Substitutions in a minibinder against an HPr family phosphocarrier protein

The target is an HPr family phosphocarrier protein from a Lachnospiraceae bacterium.

Target sequence: MVQKKVTIKNPTGMNLRPAENLCKVALRYQAHSNFEFNGGTFNLKSILSVLGSSARCGDEITVTCSGPEEQEALDAIIKAIEAGLGE

Starting minibinder sequence: MSEEIIDDILEIILVEQRETLEKIEEVIGNGNPKSKKEIRKLIAQLEILDKLNEKFLELQREEREKKRKEQ

Co-folded model of the target and the binder:
Amino acid sequence: MVQKKVTIKNPTGMNLRPAENLCKVALRYQAHSNFEFNGGTFNLKSILSVLGSSARCGDEITVTCSGPEEQEALDAIIKAIEAGLGE
Amino acid sequence: MSEEIIDDILEIILVEQRETLEKIEEVIGNGNPKSKKEIRKLIAQLEILDKLNEKFLELQREEREKKRKEQ
């Protein structure tokens, strides 16, 4: 299990297209991937879960990845969030 | 079923879920009270897509595990 904190930088936060882009990244890796926000845990392989977080621009989340490709998944997810999720 | 096909199906499901959610937002934004039937149909569609997503994630995990054992 690996984890890292990251701040959401894209203007619309976890809206439909950024959430879709983030889910696409997570789906590439064999790891259980989630993030924690406001006491909730949200599954990065489910767009409904990501949207349910209501995370916005400027919010800090903790990404956690567990599995055979946990480090690769974490690195890619953090990089995608820092790049702005296609915004 | 090959890993590439499973991955393609998961991406299709993701896109369909996003499009369905966009349509729900549009219908709700119109403010028409007679839209309740359409919203119920779109929510049922999301539920089916969510179940399919879970099933194909399970298949993806199984296929990747088979490949790891063969190596």
């Amino acid at each position: 299990m690996v984890q890292k904190k990251v701040t959401i930088k894209n203007p619309t936060g976890m809206n439909l297209r950024p959430a879709e882009n983030l889910c696409k990244v997570a789906l590439r890796y064999q790891a259980h991937s989630n993030f924690e926000f406001n006491g909730g845990t949200f599954n990065l392989k489910s767009i409904l879960s990501v949207l349910g977080s209501s995370a916005r621009c400027g919010d800090e989340i903790t990404v956690t990845c567990s599995g055979p490709e946990e480090q690769e998944a974490l690195d890619a997810i953090i990089k995608a969030i820092e790049a702005g999720l296609g915004e | 079923m090959s890993e590439e096909i499973i991955d393609d199906i998961l991406e299709i499901i993701l896109v369909e879920q996003r499009e369905t959610l966009e349509k729900i937002e549009e219908v709700i934004g119109n403010g028409n009270p007679k839209s309740k039937k359409e919203i119920r149909k779109l929510i049922a569609q999301l539920e089916i897509l969510d179940k399919l997503n879970e099933k194909f994630l399970e298949l993806q995990r199984e296929e990747r595990e088979k490949k790891r054992k063969e190596q």

All structures and binding outcomes here are computed predictions, and none comes from a laboratory measurement.

With the starting design as the reference, the first mutant makes the binder substitutions E11W, L21Q, E54V and E65K. On binder helix 1, E11 forms a salt bridge with target K24, and L21 rests against target L16, L48 and L51. On helix 2, E54 and E65 only graze target N43 and Q30, respectively. The mutant is a far poorer predicted binder, with no reliable placement on the target. Putting a polar glutamine among leucines is a plausible cause, though the other substitutions may contribute.

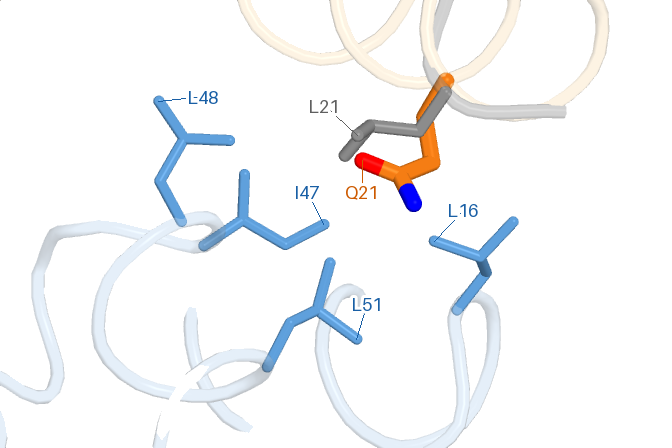
Binder L21Q beside target L16, I47, L48 and L51, with the old side chain in gray, the new one in orange and target residues in blue. Here and below, any dashes link polar atoms that lie close in one sampled model; the text follows the consensus of the predictions, so the two can differ.

The next mutant combines R18H, E25G, L46M and E54D. Binder R18 lies against target L16, R17, E20 and I47, forming a salt bridge with E20. Binder L46 meets target L48, while E25 and E54 make only glancing contact. These substitutions are expected to reduce affinity sharply. The methionine still meets target L48, but the histidine leaves target I47 and replaces the salt bridge with a hydrogen bond. Binder E22 also loses its salt bridge to target R17. Weaker charge pairing and a helix-destabilizing glycine may both matter.

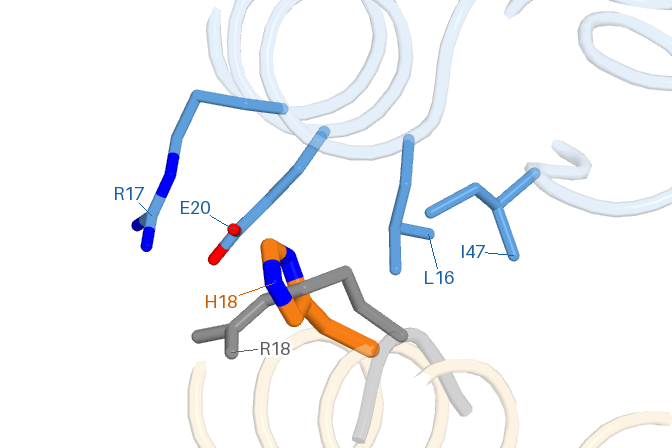
Binder R18H with target L16, R17, E20 and I47.

L14M, V15L, L21I and L57F each exchange one hydrophobic side chain for another. Binder L14 nestles among target E20, C23, K24 and I47, V15 brushes target E20, L21 covers the target's leucines, and L57 leans on target K45. The result is a much poorer predicted binder. Its position is too uncertain to assign contacts, but the outcome suggests that shape matters as well as hydrophobicity.

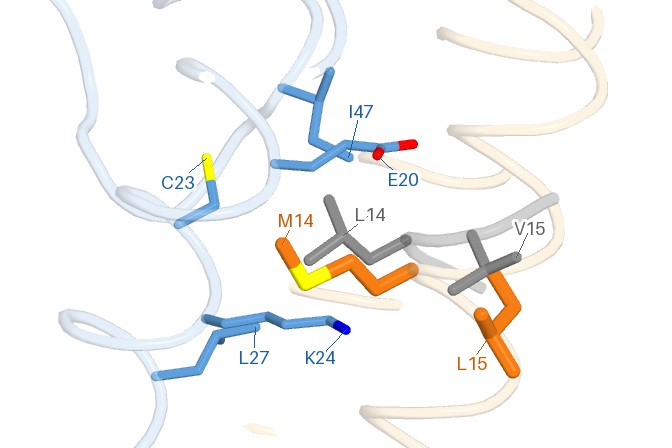
Binder L14M and V15L with target E20, C23, K24, L27 and I47.

Another mutant carries Q17R, R18Q, E22D and Q60N. In the reference, Q17 touches target I47, R18 and E22 pair with target E20 and R17, respectively, and Q60 hydrogen bonds to the backbone of target L27. A large reduction in affinity is expected, and no dependable complex emerges. Both salt bridges could suffer, since glutamine has no charge and aspartate has less reach than glutamate.

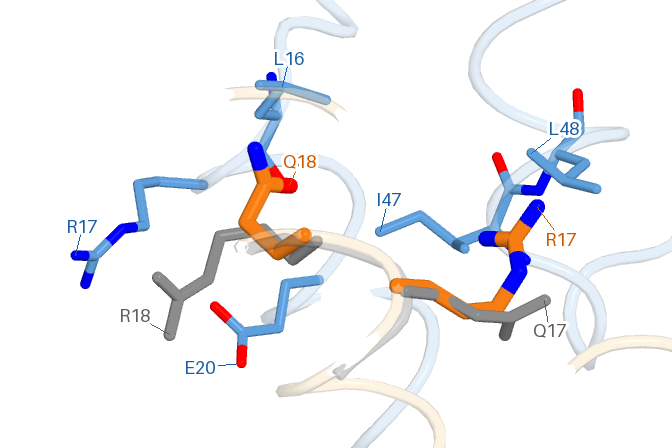
Binder R18Q and Q17R with target L16, R17, E20, I47 and L48.

R61E reverses the charge of a helix 2 residue that just reaches target Q30. This mutant is a better predicted binder and becomes the reference. The glutamate only brushes target H32, and binder R18 loses its packing against target I47, so the contacts do not explain the gain.

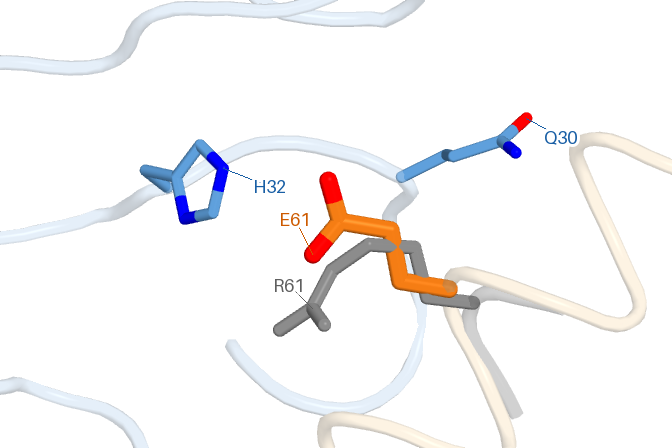
Binder R61E with target Q30 and H32.

On this background come L10V, D50F, R64H and R68Y. Binder L10 lightly touches target L27, D50 meets target L48, and R68 rests on target P68. Binder R64 lies against target Q30 and hydrogen bonds to the backbone of target Y29. The combination is expected to reduce affinity greatly. Although V10 settles against target L27 and R18 regains target I47, neither F50 nor Y68 holds a contact. The backbone hydrogen bonds from binder position 64 and from N53 to target K45 disappear too, suggesting a loosened helix 2.

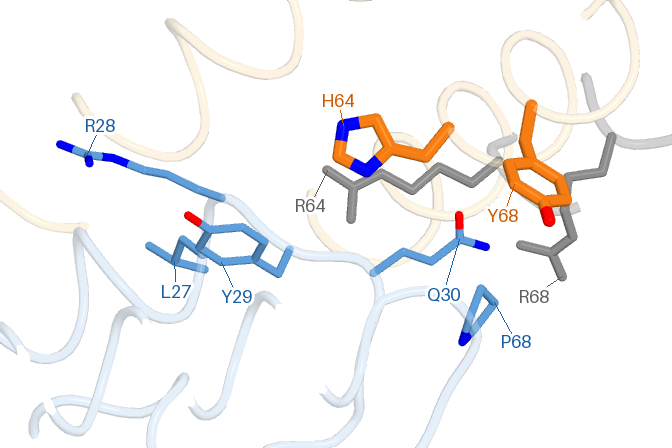
Binder R64H and R68Y with target L27, R28, Y29, Q30 and P68.

Q60L replaces a glutamine that, in the current reference, only skims target L27 and K45. The mutant is a far poorer predicted binder. The leucine finds no lasting contact, and binder R64 loses its hydrogen bond to the backbone of target Y29. A polar side chain here may help seat this part of helix 2 in a way that leucine cannot.

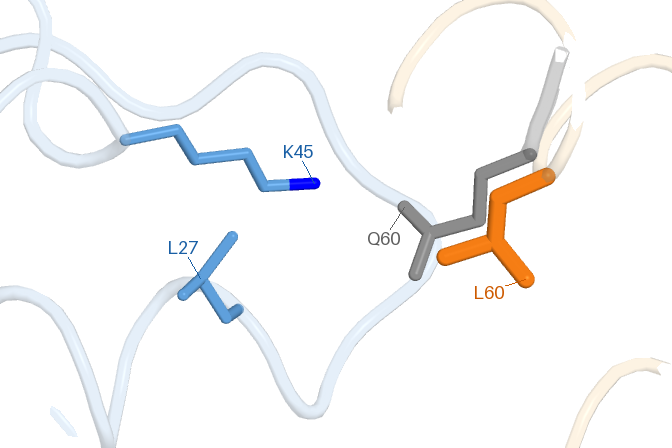
Binder Q60L with target L27 and K45.

E22I, L46Q, N53A and E61F are tried together. Binder E22 touches target L16 and pairs with target R17, and N53 hydrogen bonds to the backbone of target K45. Binder L46 and E61 graze target L48 and H32, respectively. Predicted affinity falls steeply, and the binder cannot be placed with confidence. Isoleucine and alanine cannot make the polar side-chain contacts they replace, which may account for part of the loss.

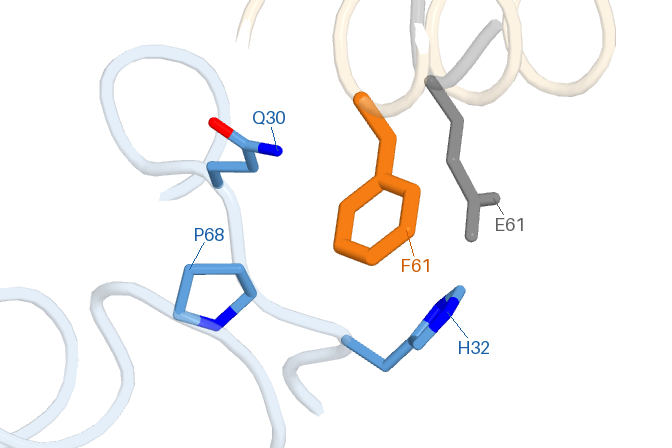
Binder E61F with target Q30, H32 and P68.

L21M alters only the binder leucine that sits against target L16, L48 and L51. It is expected to reduce affinity. Methionine touches the same residues, so the difference may lie in fit, or in the cost of holding a more flexible side chain still.

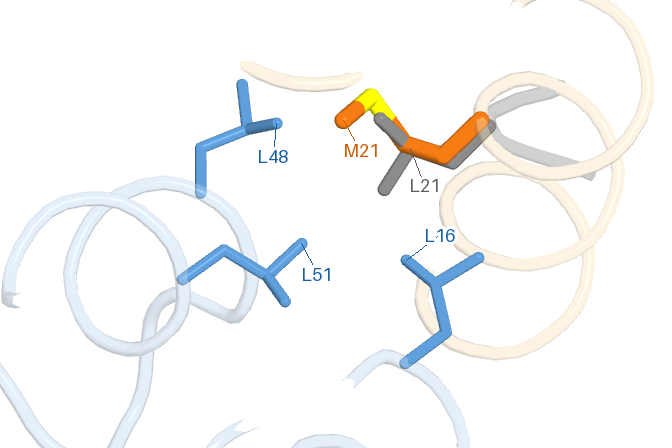
Binder L21M with target L16, L48 and L51.

R64Q replaces the arginine that bonds to the backbone of target Y29, rests on target Q30 and lies near the like charge of target K45. Predicted affinity is essentially unchanged, and the reference keeps R64. Glutamine retains the Q30 contact but not the backbone bond, while binder L14 gains packing with target L27 and Q60 hydrogen bonds to target K45. These gains, with less charge repulsion, may offset the loss.

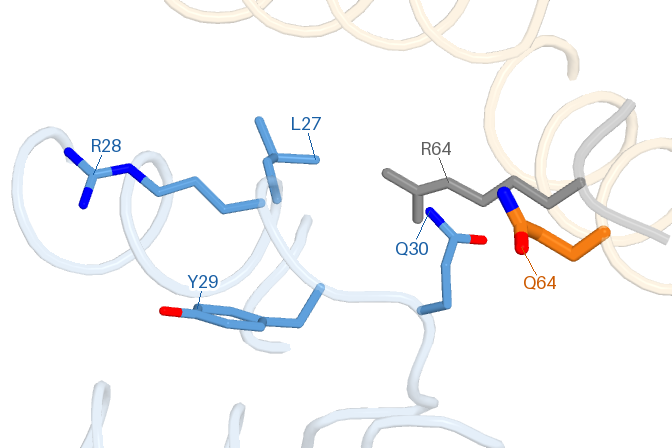
Binder R64Q with target L27, R28, Y29 and Q30.

The following mutant contains Q17Y, L21I, E61L and R68Y. Binder Q17 and L21 contact target I47 and the nearby leucines, E61 skims target H32, and R68 meets target P68. It is a much poorer predicted binder, without a trustworthy bound structure. A bulky tyrosine and a differently branched isoleucine might fit the hydrophobic patch badly, but neither is tested alone.

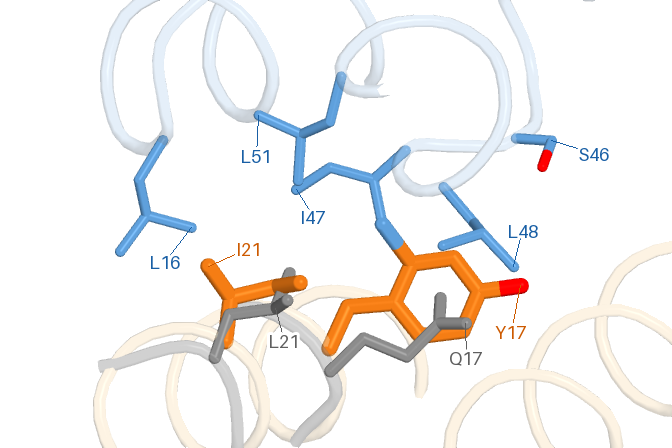
Binder L21I and Q17Y with target L16, S46, I47, L48 and L51.

E22F puts an aromatic ring where glutamate touches target L16 and forms a salt bridge with target R17. This yields a poorer predicted binder. Phenylalanine keeps the L16 contact but cannot form the salt bridge, which suggests that charge pairing is a useful part of this position's role.

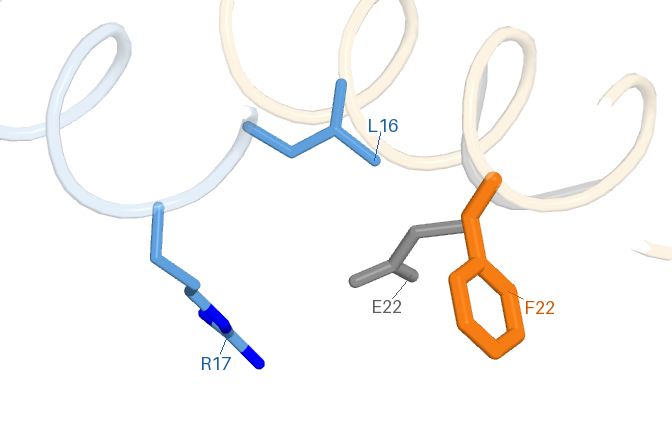
Binder E22F with target L16 and R17.

Next come R18Q, L57Y, Q60E and E61S. Binder R18 pairs with target E20 and lies along target L16 and R17, L57 rests on target K45, and Q60 and E61 touch the target only faintly. The set is expected to reduce affinity severely, and the modelled complex is too uncertain to read. Losing the salt bridge is a candidate cause, consistent with the earlier mutants that replace R18.

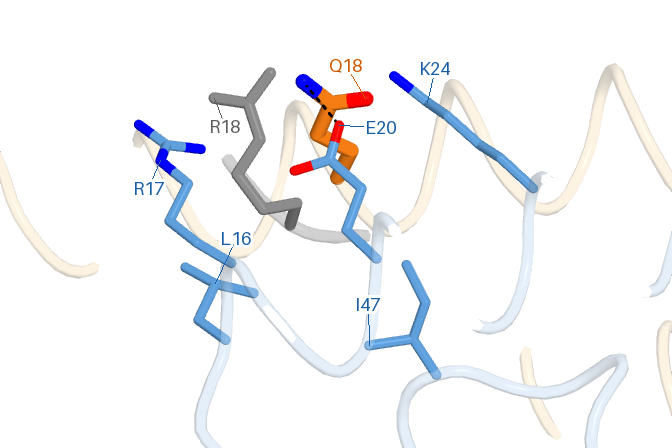
Binder R18Q with target L16, R17, E20, K24 and I47.

L14A, E25D, R64N and R68H all shorten side chains. Binder L14 sits among target E20, C23, K24 and I47, E25 brushes target N15, R64 engages target Y29 and Q30, and R68 meets target P68. A far poorer predicted binder results, with no convincing bound arrangement. Alanine probably leaves a gap where leucine sits, although its share of the loss is unknown.

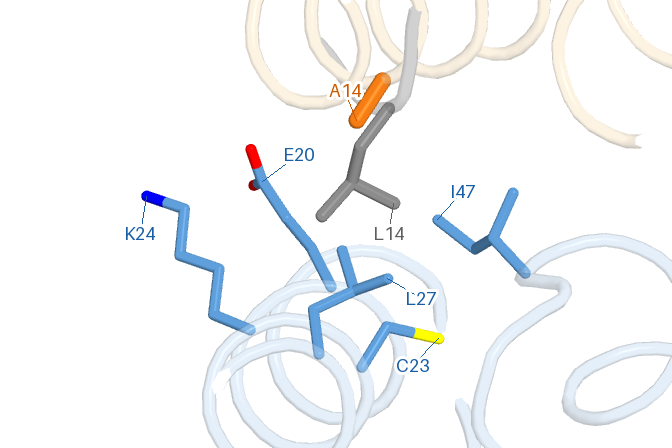
Binder L14A with target E20, C23, K24, L27 and I47.

Another combination is E11S, R18G, N53R and E61Q. Binder R18 supplies the salt bridge to target E20, and N53 bonds to the backbone of target K45. Binder E11 now only grazes target K24, as E61 does target H32. The expected reduction in affinity is large, and new contacts cannot be assigned reliably. Glycine removes the arginine side chain altogether and may also destabilize helix 1.

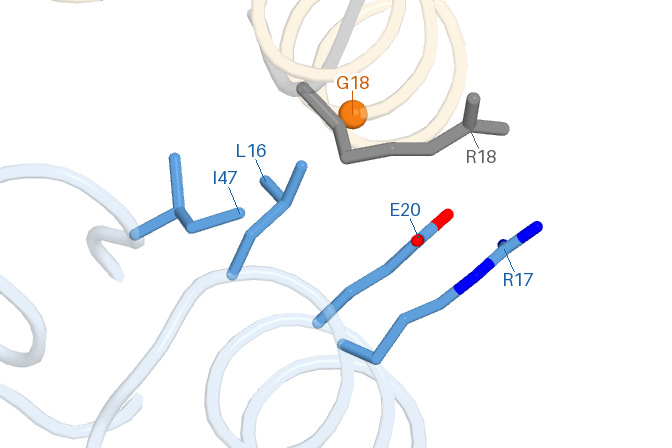
Binder R18G with target L16, R17, E20 and I47.

E11N, V15T, E47F and N53H follow. Binder E11 and V15 lightly touch target K24 and E20, respectively, E47 has no lasting contact, and N53 bonds to the backbone of target K45. Together they are expected to enhance affinity, and all four join R61E in the reference. The threonine hydrogen bonds to target E20, and binder R18 regains target I47. N11 and H53 make only faint contacts, and F47 holds none. Threonine, close to valine in shape but bearing a hydroxyl, is a plausible contributor, though no mutant isolates it.

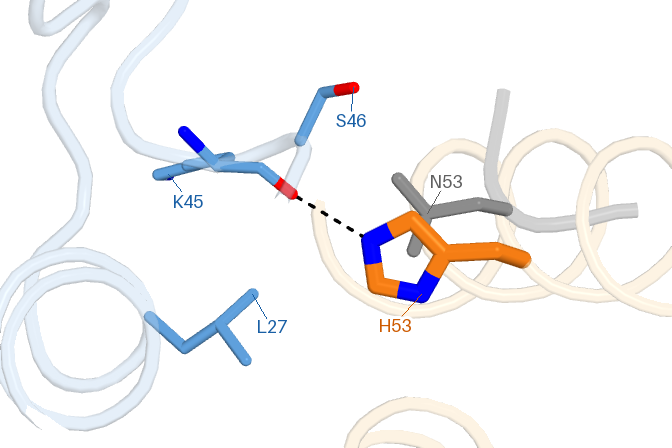
Binder N53H with target L27, K45 and S46.

L57V changes the helix 2 leucine that leans on target K45. The mutant is a poorer predicted binder. Valine loses that packing and merely brushes target L27, while binder L10 loses its own packing against L27. The shorter side chain probably cannot reach the hydrocarbon portion of the lysine.

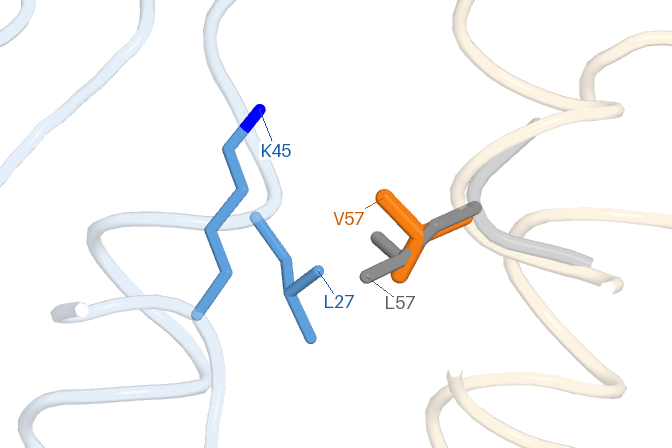
Binder L57V with target L27 and K45.

A further mutant brings E3A, D7L, Q17M and D50N. Binder E3 and D7 have no persistent target contacts, Q17 rests on target I47, and D50 lies against target L48. It is a better predicted binder, and all four substitutions are kept. L7 now meets target L27, M17 spans target I47 and L48, and N50 stays against L48. Elsewhere, binder R64 gains packing with target Y29, while L21 gives up target L48. More hydrophobic coverage and less charge beside nonpolar residues may explain the gain, which belongs to the group as a whole.

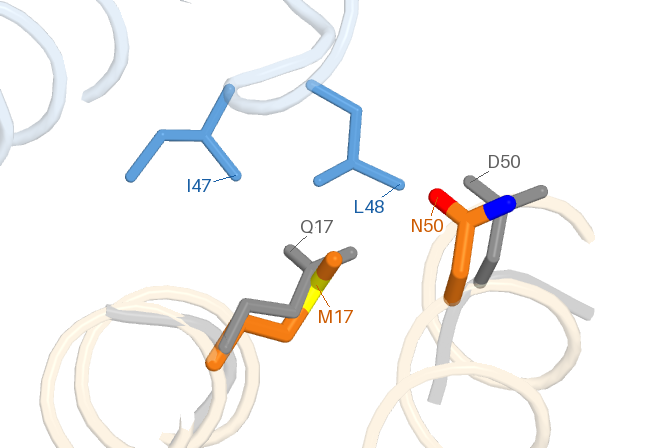
Binder Q17M and D50N with target I47 and L48.

This mutant is the best design overall and a far better predicted binder than the start. It carries E3A, D7L, E11N, V15T, Q17M, E47F, D50N, N53H and R61E, and its interface is modelled with confidence.

Final sequence: MSAEIILDILNIILTEMRETLEKIEEVIGNGNPKSKKEIRKLIAQLFILNKLHEKFLELQEEEREKKRKEQ

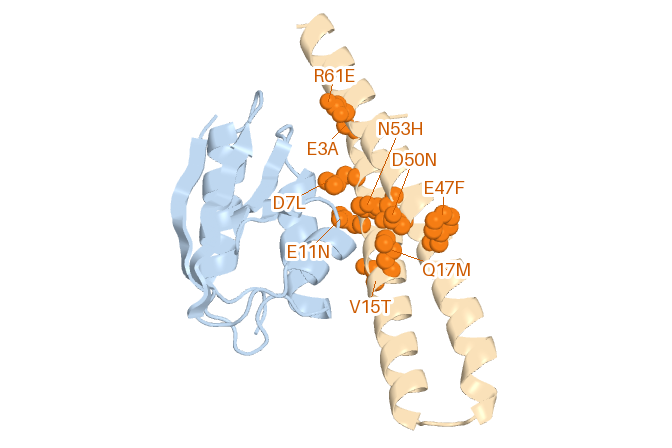
The final complex, with the target in pale blue, the binder in pale orange and side chains that differ from the start as orange spheres.

For this target, the predictions favor a helix 1 with closely fitting hydrophobic side chains: leucines at 7 and 10 against target L27, leucine at 14 among target E20, C23, K24 and I47, methionine at 17 over target I47 and L48, and leucine at 21 against target L16. Beside these they favor complementary polar groups, with binder T15 and R18 engaging target E20, and binder E22 pairing with target R17.

On helix 2, the favored design has a neutral N50 against target L48, a leucine at 57 that reaches target K45, and hydrogen-bonding side chains at 60 and 64 for the target backbone from L27 to Y29. Glutamine does about as well as arginine at 64. Binder E65 and R68 extend the interface to target Q30 and P68, and glutamate is preferred to arginine at 61 for reasons that remain unclear.

The predictions argue most directly against leucine at binder position 60, and also against methionine at 21, phenylalanine at 22 and valine at 57, each tested alone. Replacing binder L14, R18 or R68 always accompanies a large loss of predicted affinity, but only in combined mutants, so the case for keeping each is less direct.